# Fitting a minibinder to a bacterial PurM-like domain

The surface this binder covers is a helical stretch and its neighbouring loops, including the chain's tail, where greasy side chains lie among charged ones. It belongs to a bacterial PurM-like C-terminal domain-containing protein. Every structure and outcome here comes from computer prediction, not from an assay.

Target sequence: MGTHRAIAGDVVIINGFVGDHGAAIVDARGEMSLQNTIETDCQPLNSLIESMLKACPDIHCMRDATRGGIATVLNEFAQASDVCIRLKETALPVRDEVRGMCEILGLDPLYLANEGKVVAIVPAESADAVIEAMRAHPAGTHSAIVAEVTESPSSTVILTTLFGGERIVDMLVGEQLPRIC

Starting binder: DERVERWIREFERVVAKLAKMDDGEELFQKYFSNFARFLYRNFGVSFKRLGELYDELFFRYLILRYRYLHQ

The two are predicted to dock like this:
Amino acid sequence: MGTHRAIAGDVVIINGFVGDHGAAIVDARGEMSLQNTIETDCQPLNSLIESMLKACPDIHCMRDATRGGIATVLNEFAQASDVCIRLKETALPVRDEVRGMCEILGLDPLYLANEGKVVAIVPAESADAVIEAMRAHPAGTHSAIVAEVTESPSSTVILTTLFGGERIVDMLVGEQLPRIC
Amino acid sequence: DERVERWIREFERVVAKLAKMDDGEELFQKYFSNFARFLYRNFGVSFKRLGELYDELFFRYLILRYRYLHQ
Repeated sequence: MGTHRAIAGDVVIINGFVGDHGAAIVDARGEMSLQNTIETDCQPLNSLIESMLKACPDIHCMRDATRGGIATVLNEFAQASDVCIRLKETALPVRDEVRGMCEILGLDPLYLANEGKVVAIVPAESADAVIEAMRAHPAGTHSAIVAEVTESPSSTVILTTLFGGERIVDMLVGEQLPRIC
Repeated sequence: DERVERWIREFERVVAKLAKMDDGEELFQKYFSNFARFLYRNFGVSFKRLGELYDELFFRYLILRYRYLHQ
């Protein structure tokens, strides 16, 4: 899957809630579903990707986000394409209970592990078609546009916070693991 | 408030994990500070009640820590 074709004006789409797989929070709820007692975990993601490609054959970047959270994937895209990816905190789909535990434990949802997540960068003019296709799919009902691509500062991921400040989202070497998991 | 009680139960699970860690007391102080701020900011829990929660949860930590070390 490609990582090097992003250009300024593109948008970034993810297929659902960030960080649900974070082991401590998921285990603590007792609703750990879900998935995976059947060997079709990757099958819904494959058919989701087929729907996305049908809507936009010229998707510029796509990768599944498993280890290192979406922060790692976005940094790989930004570095490979020599672009800036500008995330909006308000656009990130994070469950309230995941957000609460991250606040308590001092964790960042952007670095929590994911399962069944895909991150794609598409041309802006294709974004509506792609997100509609994703939301029509069971694995994509909570799909969201979370970022836009700009030229500079290159090879950088920036988060715009709720009150308009910006911070760099660094590549985490290794995975962020809660110490209490 | 039922929501506050739910979050207290979640934090009790954190306390149980901390009791098994060599630096669990240091982490307890850090995580309880975050938890108290979270409860105050989101539910308006009074400082008096937060102080009572600290005493109750830290005592729970100490009991669980003692049991872990002497099992």

The 71-residue binder has three helices, and the first two initially gather around target Ile104. Each candidate is built from and compared with the incumbent, the best design so far.

## 1. What does Arg13Phe + Phe35Leu + Phe59Arg do?

Result: The candidate comes out ahead in the prediction and becomes the incumbent. On binder helix 1, Phe13 rests against target Ser33, where arginine had no lasting contact. Leu35 in helix 2 keeps its predecessor's contact with target Ile104, and position 59 in helix 3 stays off the interface. The added packing may help, but no substitution is tested alone.

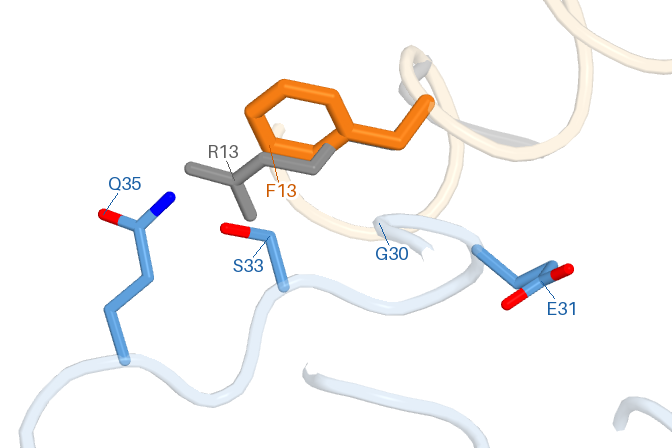
Arg13Phe near target Glu31 and Ser33, with the old binder laid onto the new pose: old side chain gray, new orange, target residues blue. Only one of the repeated predictions is pictured each time, with dashes for its possible hydrogen bonds; the text counts only contacts that most of the models share.

## 2. How does Trp7Arg + Asp23Gln + Tyr31Met fare?

Result: It falls far behind, with no reliable predicted placement. In the incumbent, Trp7 spreads across target Met32, Glu97, Gly100 and Ile104, the binder's loop residue Asp23 forms a salt bridge with target Arg179, and Tyr31 touches target Leu105. Giving up two aromatic rings and a charge pair plausibly costs too much.

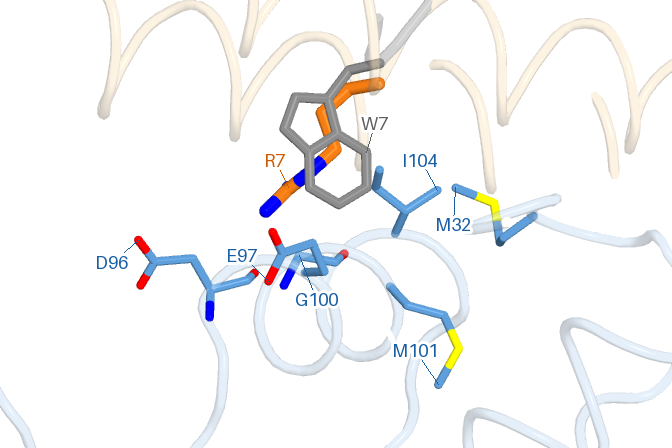
Trp7Arg laid onto the incumbent's pose, near target Met32, Glu97 and Ile104.

## 3. What comes of Phe13Tyr + Met21Arg + Asn42Gln?

Result: The prediction puts it far behind and finds no convincing arrangement. Binder Phe13 had met target Ser33, Met21 had leaned on target Ile180, and Asn42 had only grazed target Glu103. Arginine at 21 would bring positive charge near target Arg179, one possible explanation.

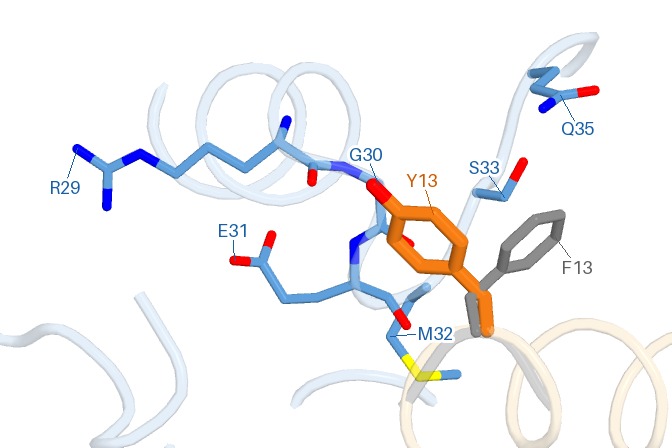
Phe13Tyr laid onto the incumbent's pose, near target Met32 and Ser33.

## 4. Where does Phe13His + Tyr31Leu + Asn34Val land?

Result: Far behind in the prediction, with its docking uncertain. Binder Asn34 had packed against target Ile104 and hydrogen-bonded to its backbone, a bond valine's side chain cannot make. The binder rings touching target Ser33 and Leu105 change too, so the blame cannot be assigned.

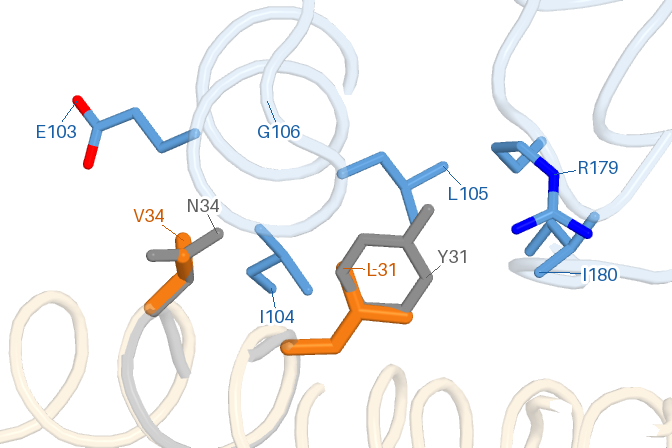
Asn34Val + Tyr31Leu laid onto the incumbent's pose, near target Ile104 and Leu105.

## 5. What about Arg6Met + Glu10Asp + Lys17Arg + Phe38Ser?

Result: This candidate comes out behind in the prediction. Met6 trades a salt bridge with target Glu97 for simple packing. Asp10 skims target Met32, Ser33 and Ile104, whereas Glu10 sat near the like-charged target Asp27. Arg17 reaches target Ile180, and Ser38 hydrogen-bonds to target Glu103 but lacks phenylalanine's contact with Gly100.

The binder also shifts, drawing its Trp7 off target Glu97 and Ile104 toward Glu103. The new contacts apparently do not repay the lost ones.

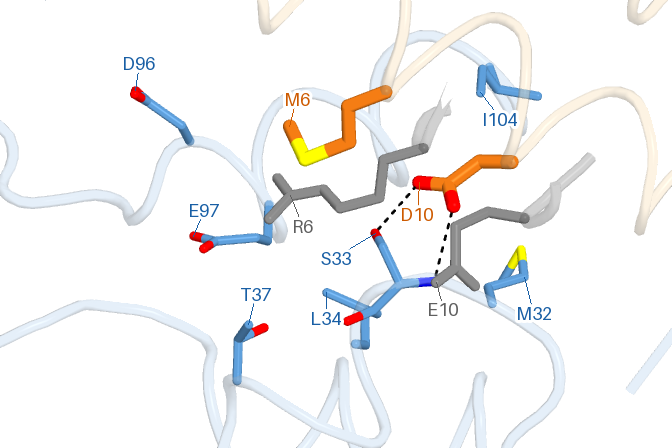
Glu10Asp + Arg6Met near target Met32, Glu97 and Ile104.

## 6. What follows from Arg6Met + Trp7Phe + Phe38Leu + Arg41Thr?

Result: It trails far behind, and the prediction cannot place it reliably. The binder's salt bridge from Arg6 to target Glu97 is no longer possible, and Trp7 and Phe38, which both covered target Gly100, shrink. Glycine leaves room that large rings may fill best. Binder Arg41 had no regular partner.

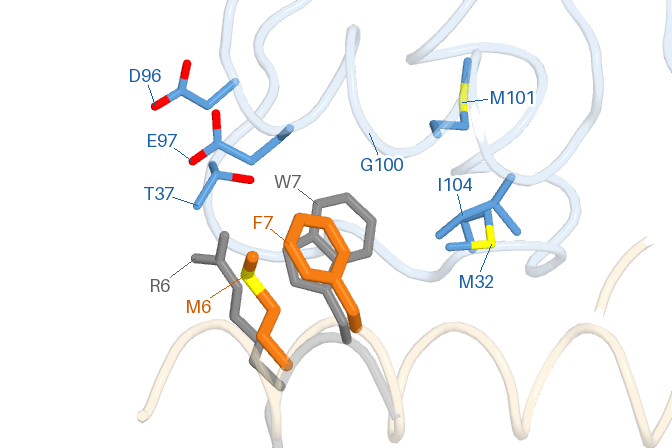
Trp7Phe + Arg6Met laid onto the incumbent's pose, near target Glu97, Gly100 and Ile104.

## 7. How does Leu18Asp + Tyr31Lys + Arg41Lys compare?

Result: The candidate finishes far behind, without a dependable predicted pose. Binder Leu18 had brushed target Ile180 and Tyr31 had rested on target Leu105, while Arg41 was unengaged. Charges are costly to bury, and placing them beside these greasy residues probably hurts.

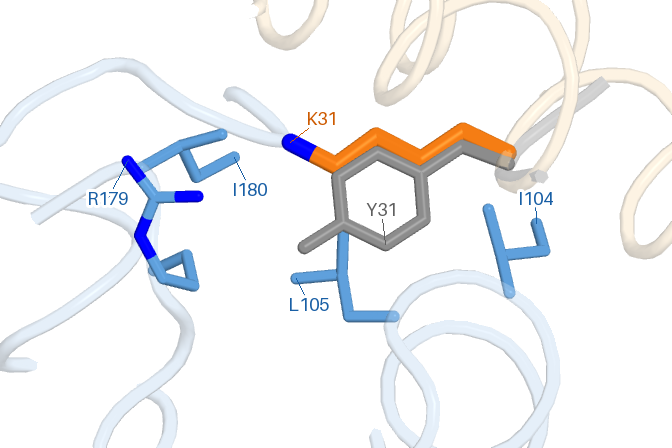
Tyr31Lys laid onto the incumbent's pose, near target Leu105 and Ile180.

## 8. What happens with Glu10Phe + Phe13Arg + Gln29Met?

Result: It comes out far ahead in the prediction, and all three substitutions carry forward. Binder Glu10 had held a negative charge close to target Asp27; Phe10 instead settles onto target Met101, Ile104 and Leu105. Restored Arg13 exchanges phenylalanine's contact with target Ser33 for a salt bridge to Asp27 and packing against Glu31. Binder position 29 remains unengaged.

The two helix 1 changes likely cooperate, with a ring covering the greasy patch and a positive charge facing its acidic rim.

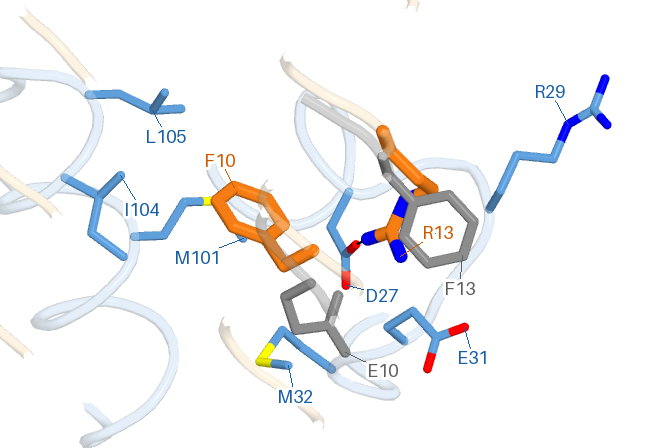
Glu10Phe + Phe13Arg near target Asp27, Glu31, Met101, Ile104 and Leu105.

## 9. What does Phe10His + Arg13Lys + Val14Trp + Tyr31Ile bring?

Result: The prediction leaves it far behind. The more polar His10 abandons the greasy patch and merely skims target Asp27 and Glu31, while Lys13 lacks arginine's salt bridge. Trp14 adds target Met101 and Ile104 to valine's partners, Leu105 and Ile180, and Ile31 retains target Leu105. Binder Phe11, however, loses target Ile104. Bulk at 14 seems unable to make up for these losses.

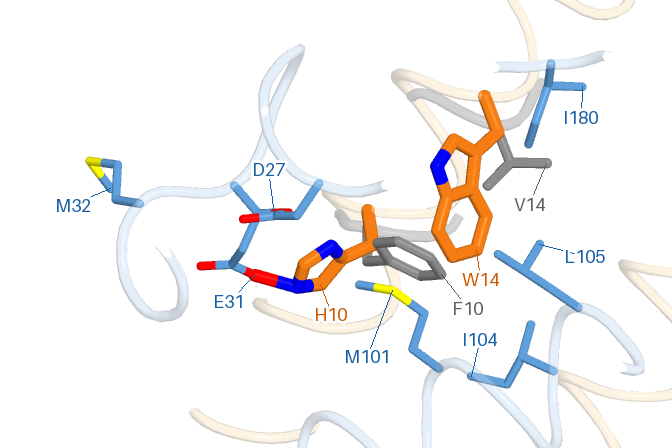
Val14Trp + Phe10His near target Met101, Ile104, Leu105 and Ile180.

## 10. How does Arg6Lys + Ala16Glu + Gly51Glu + Tyr66Ala perform?

Result: Ahead in the prediction, it takes over as incumbent. Lys6 packs against target Met32, where arginine only brushed Met32 and Glu97. The other three positions have no persistent target contact before or after. Elsewhere, binder Phe10 gains target Val26, and Arg13 gains target Arg29 but loses its bridge to Asp27. These modest rearrangements do not clearly explain the gain.

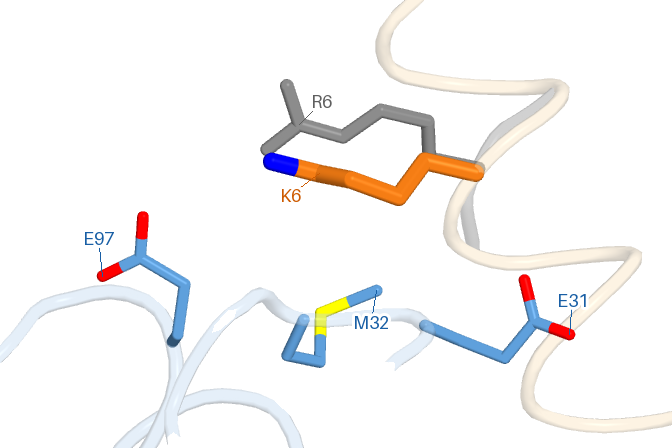
Arg6Lys near target Glu31, Met32 and Glu97.

## 11. What is the effect of Arg9Gln + Phe10Asn + Arg13Val?

Result: This one drops far behind in the prediction. Binder Arg9 and Arg13 both formed salt bridges with target Glu31, and their neutral replacements make no lasting contact. Asn10 touches target Met32 instead of Val26, Met101 and Leu105, and binder Lys6 loses target Met32. Lost charge pairing and lost hydrophobic cover could both contribute.

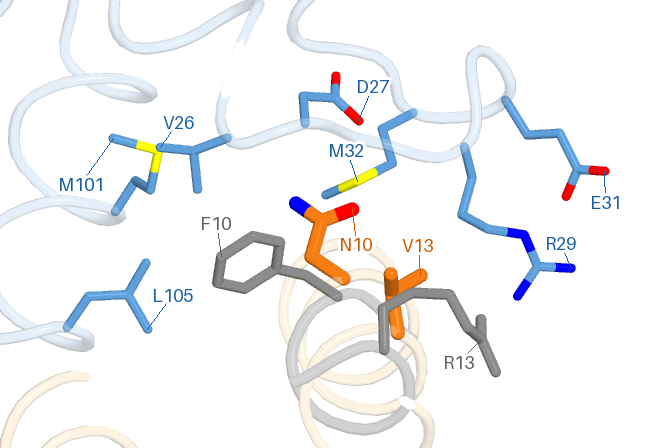
Phe10Asn + Arg13Val near target Val26, Glu31, Met101 and Leu105.

## 12. Where does Lys6Arg + Phe10Trp + Leu35Phe leave things?

Result: It draws level in the prediction, so the incumbent stays. Trp10 keeps target Met101 and Leu105, losing Val26 but adding Glu31, Met32 and Ile104. Arg6 retains target Met32, touches Glu31 and bridges to Glu97. Phe35 meets target Ile104 as leucine did, and binder Arg41 pairs with target Glu103. Extra contacts bring no evident advantage, perhaps because the greasy patch is already covered.

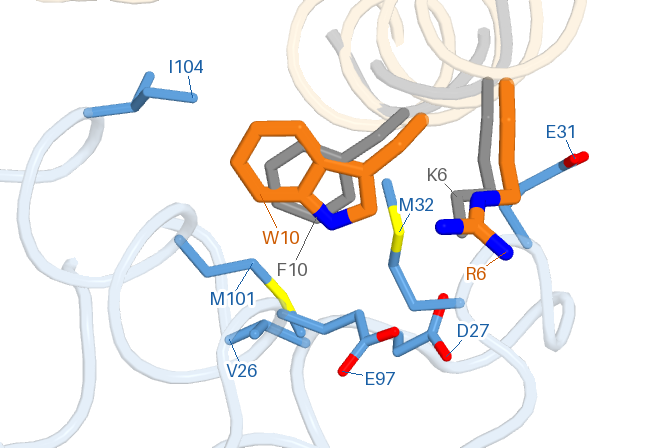
Phe10Trp + Lys6Arg near target Met32, Glu97, Met101 and Ile104.

## 13. What comes of Trp7Asn + Phe11Tyr + Arg13Tyr + Lys17Tyr?

Result: The candidate comes out far behind in the prediction. Of tryptophan's broad footprint, Asn7 keeps only target Ile104, which Tyr11 also still touches. Tyr13 stays against target Arg29 without arginine's bridge to Glu31. Tyr17 packs on target Ile180 but lacks lysine's hydrogen bond to its backbone. Binder Phe10 and Phe38 also lose target Val26 and Ile104, respectively. Shrinking Trp7 is a likely contributor among several.

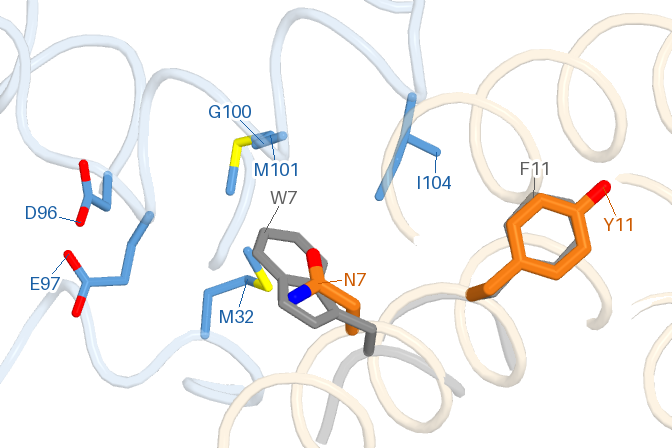
Trp7Asn + Phe11Tyr near target Met32, Gly100, Met101 and Ile104.

## 14. How does Lys6Arg + Phe10Trp + Met21Leu + Leu35Phe fare?

Result: The prediction has it about even, and the incumbent remains. Trp10 spreads as in candidate 12, while Arg6, Leu21 and Phe35 keep their predecessors' contacts with target Met32, Arg179 and Ile104, respectively. Met21Leu is the only difference from that candidate, so it appears tolerated.

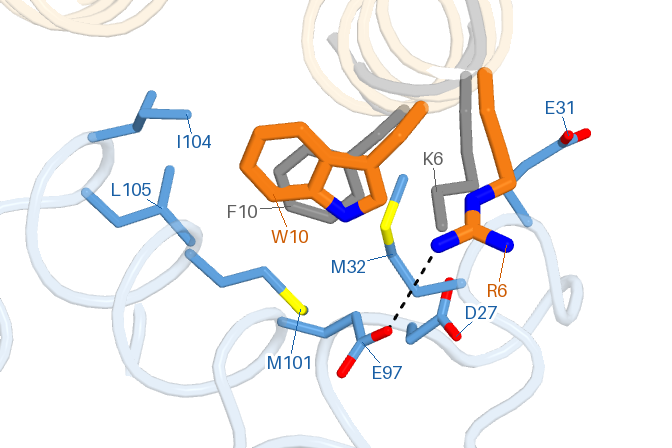
Phe10Trp + Lys6Arg near target Glu31, Met32, Met101 and Leu105.

## 15. What does Phe10Asn + Lys17Arg + Asp23Phe do?

Result: It ends up far behind, with no trustworthy predicted placement. The binder gives up the ring covering target Val26, Met101 and Leu105 and the acid paired with target Arg179. The lysine bonded to target Ile180's backbone changes too. Asn10 again accompanies a steep decline, though never as a lone substitution.

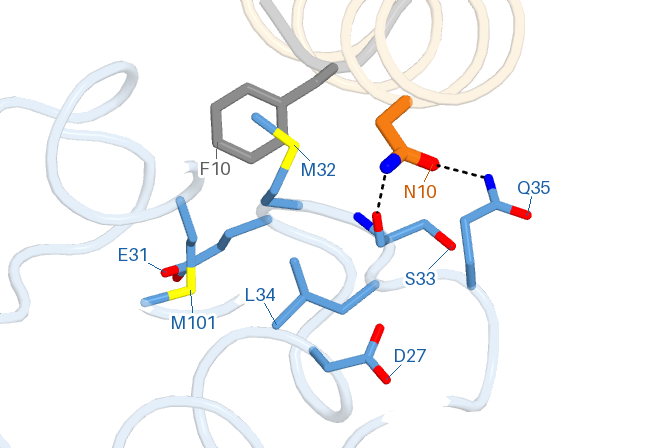
Phe10Asn laid onto the incumbent's pose, near target Asp27, Met32 and Met101.

## What this target wants

The best design is candidate 10, which comes out far ahead of the start and has a confidently predicted interface. It carries Arg6Lys + Glu10Phe + Ala16Glu + Gln29Met + Phe35Leu + Gly51Glu + Phe59Arg + Tyr66Ala.

Final binder: DERVEKWIRFFERVVEKLAKMDDGEELFMKYFSNLARFLYRNFGVSFKRLEELYDELFRRYLILRARYLHQ

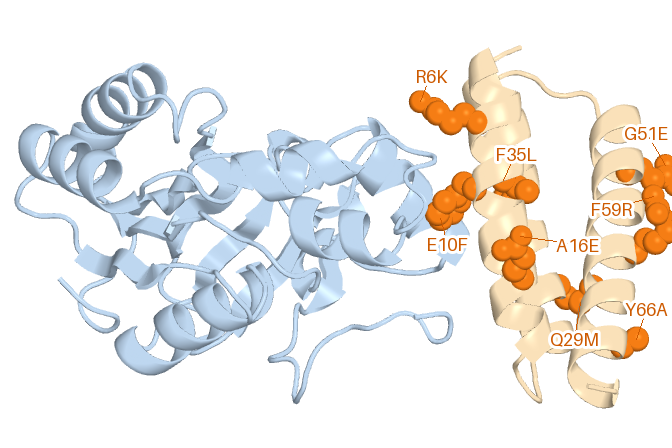
The whole final complex, with the target pale blue, the binder pale orange and side chains that differ from the start as orange spheres.

The predictions favor hydrophobic cover over target Met101, Ile104 and Leu105. That means tryptophan at binder position 7 and phenylalanine or tryptophan at 10, supported by Phe11, Val14, Tyr31, Phe38 and either leucine or phenylalanine at 35.

Around that core, they favor complementary polar groups: binder Arg9 and Arg13 facing target Glu31, Asp23 facing target Arg179, and Lys17 and Asn34 bonding to the backbones of target Ile180 and Ile104, respectively. Lysine or arginine suits binder position 6, and methionine or leucine suits 21.

They disfavor acidic or small polar residues at binder position 10, smaller side chains at 7 and 38, charges at 18 and 31, and removal of the salt bridges to target Glu31 and Arg179. Because the substitutions come in groups, these preferences are inferred from patterns across candidates.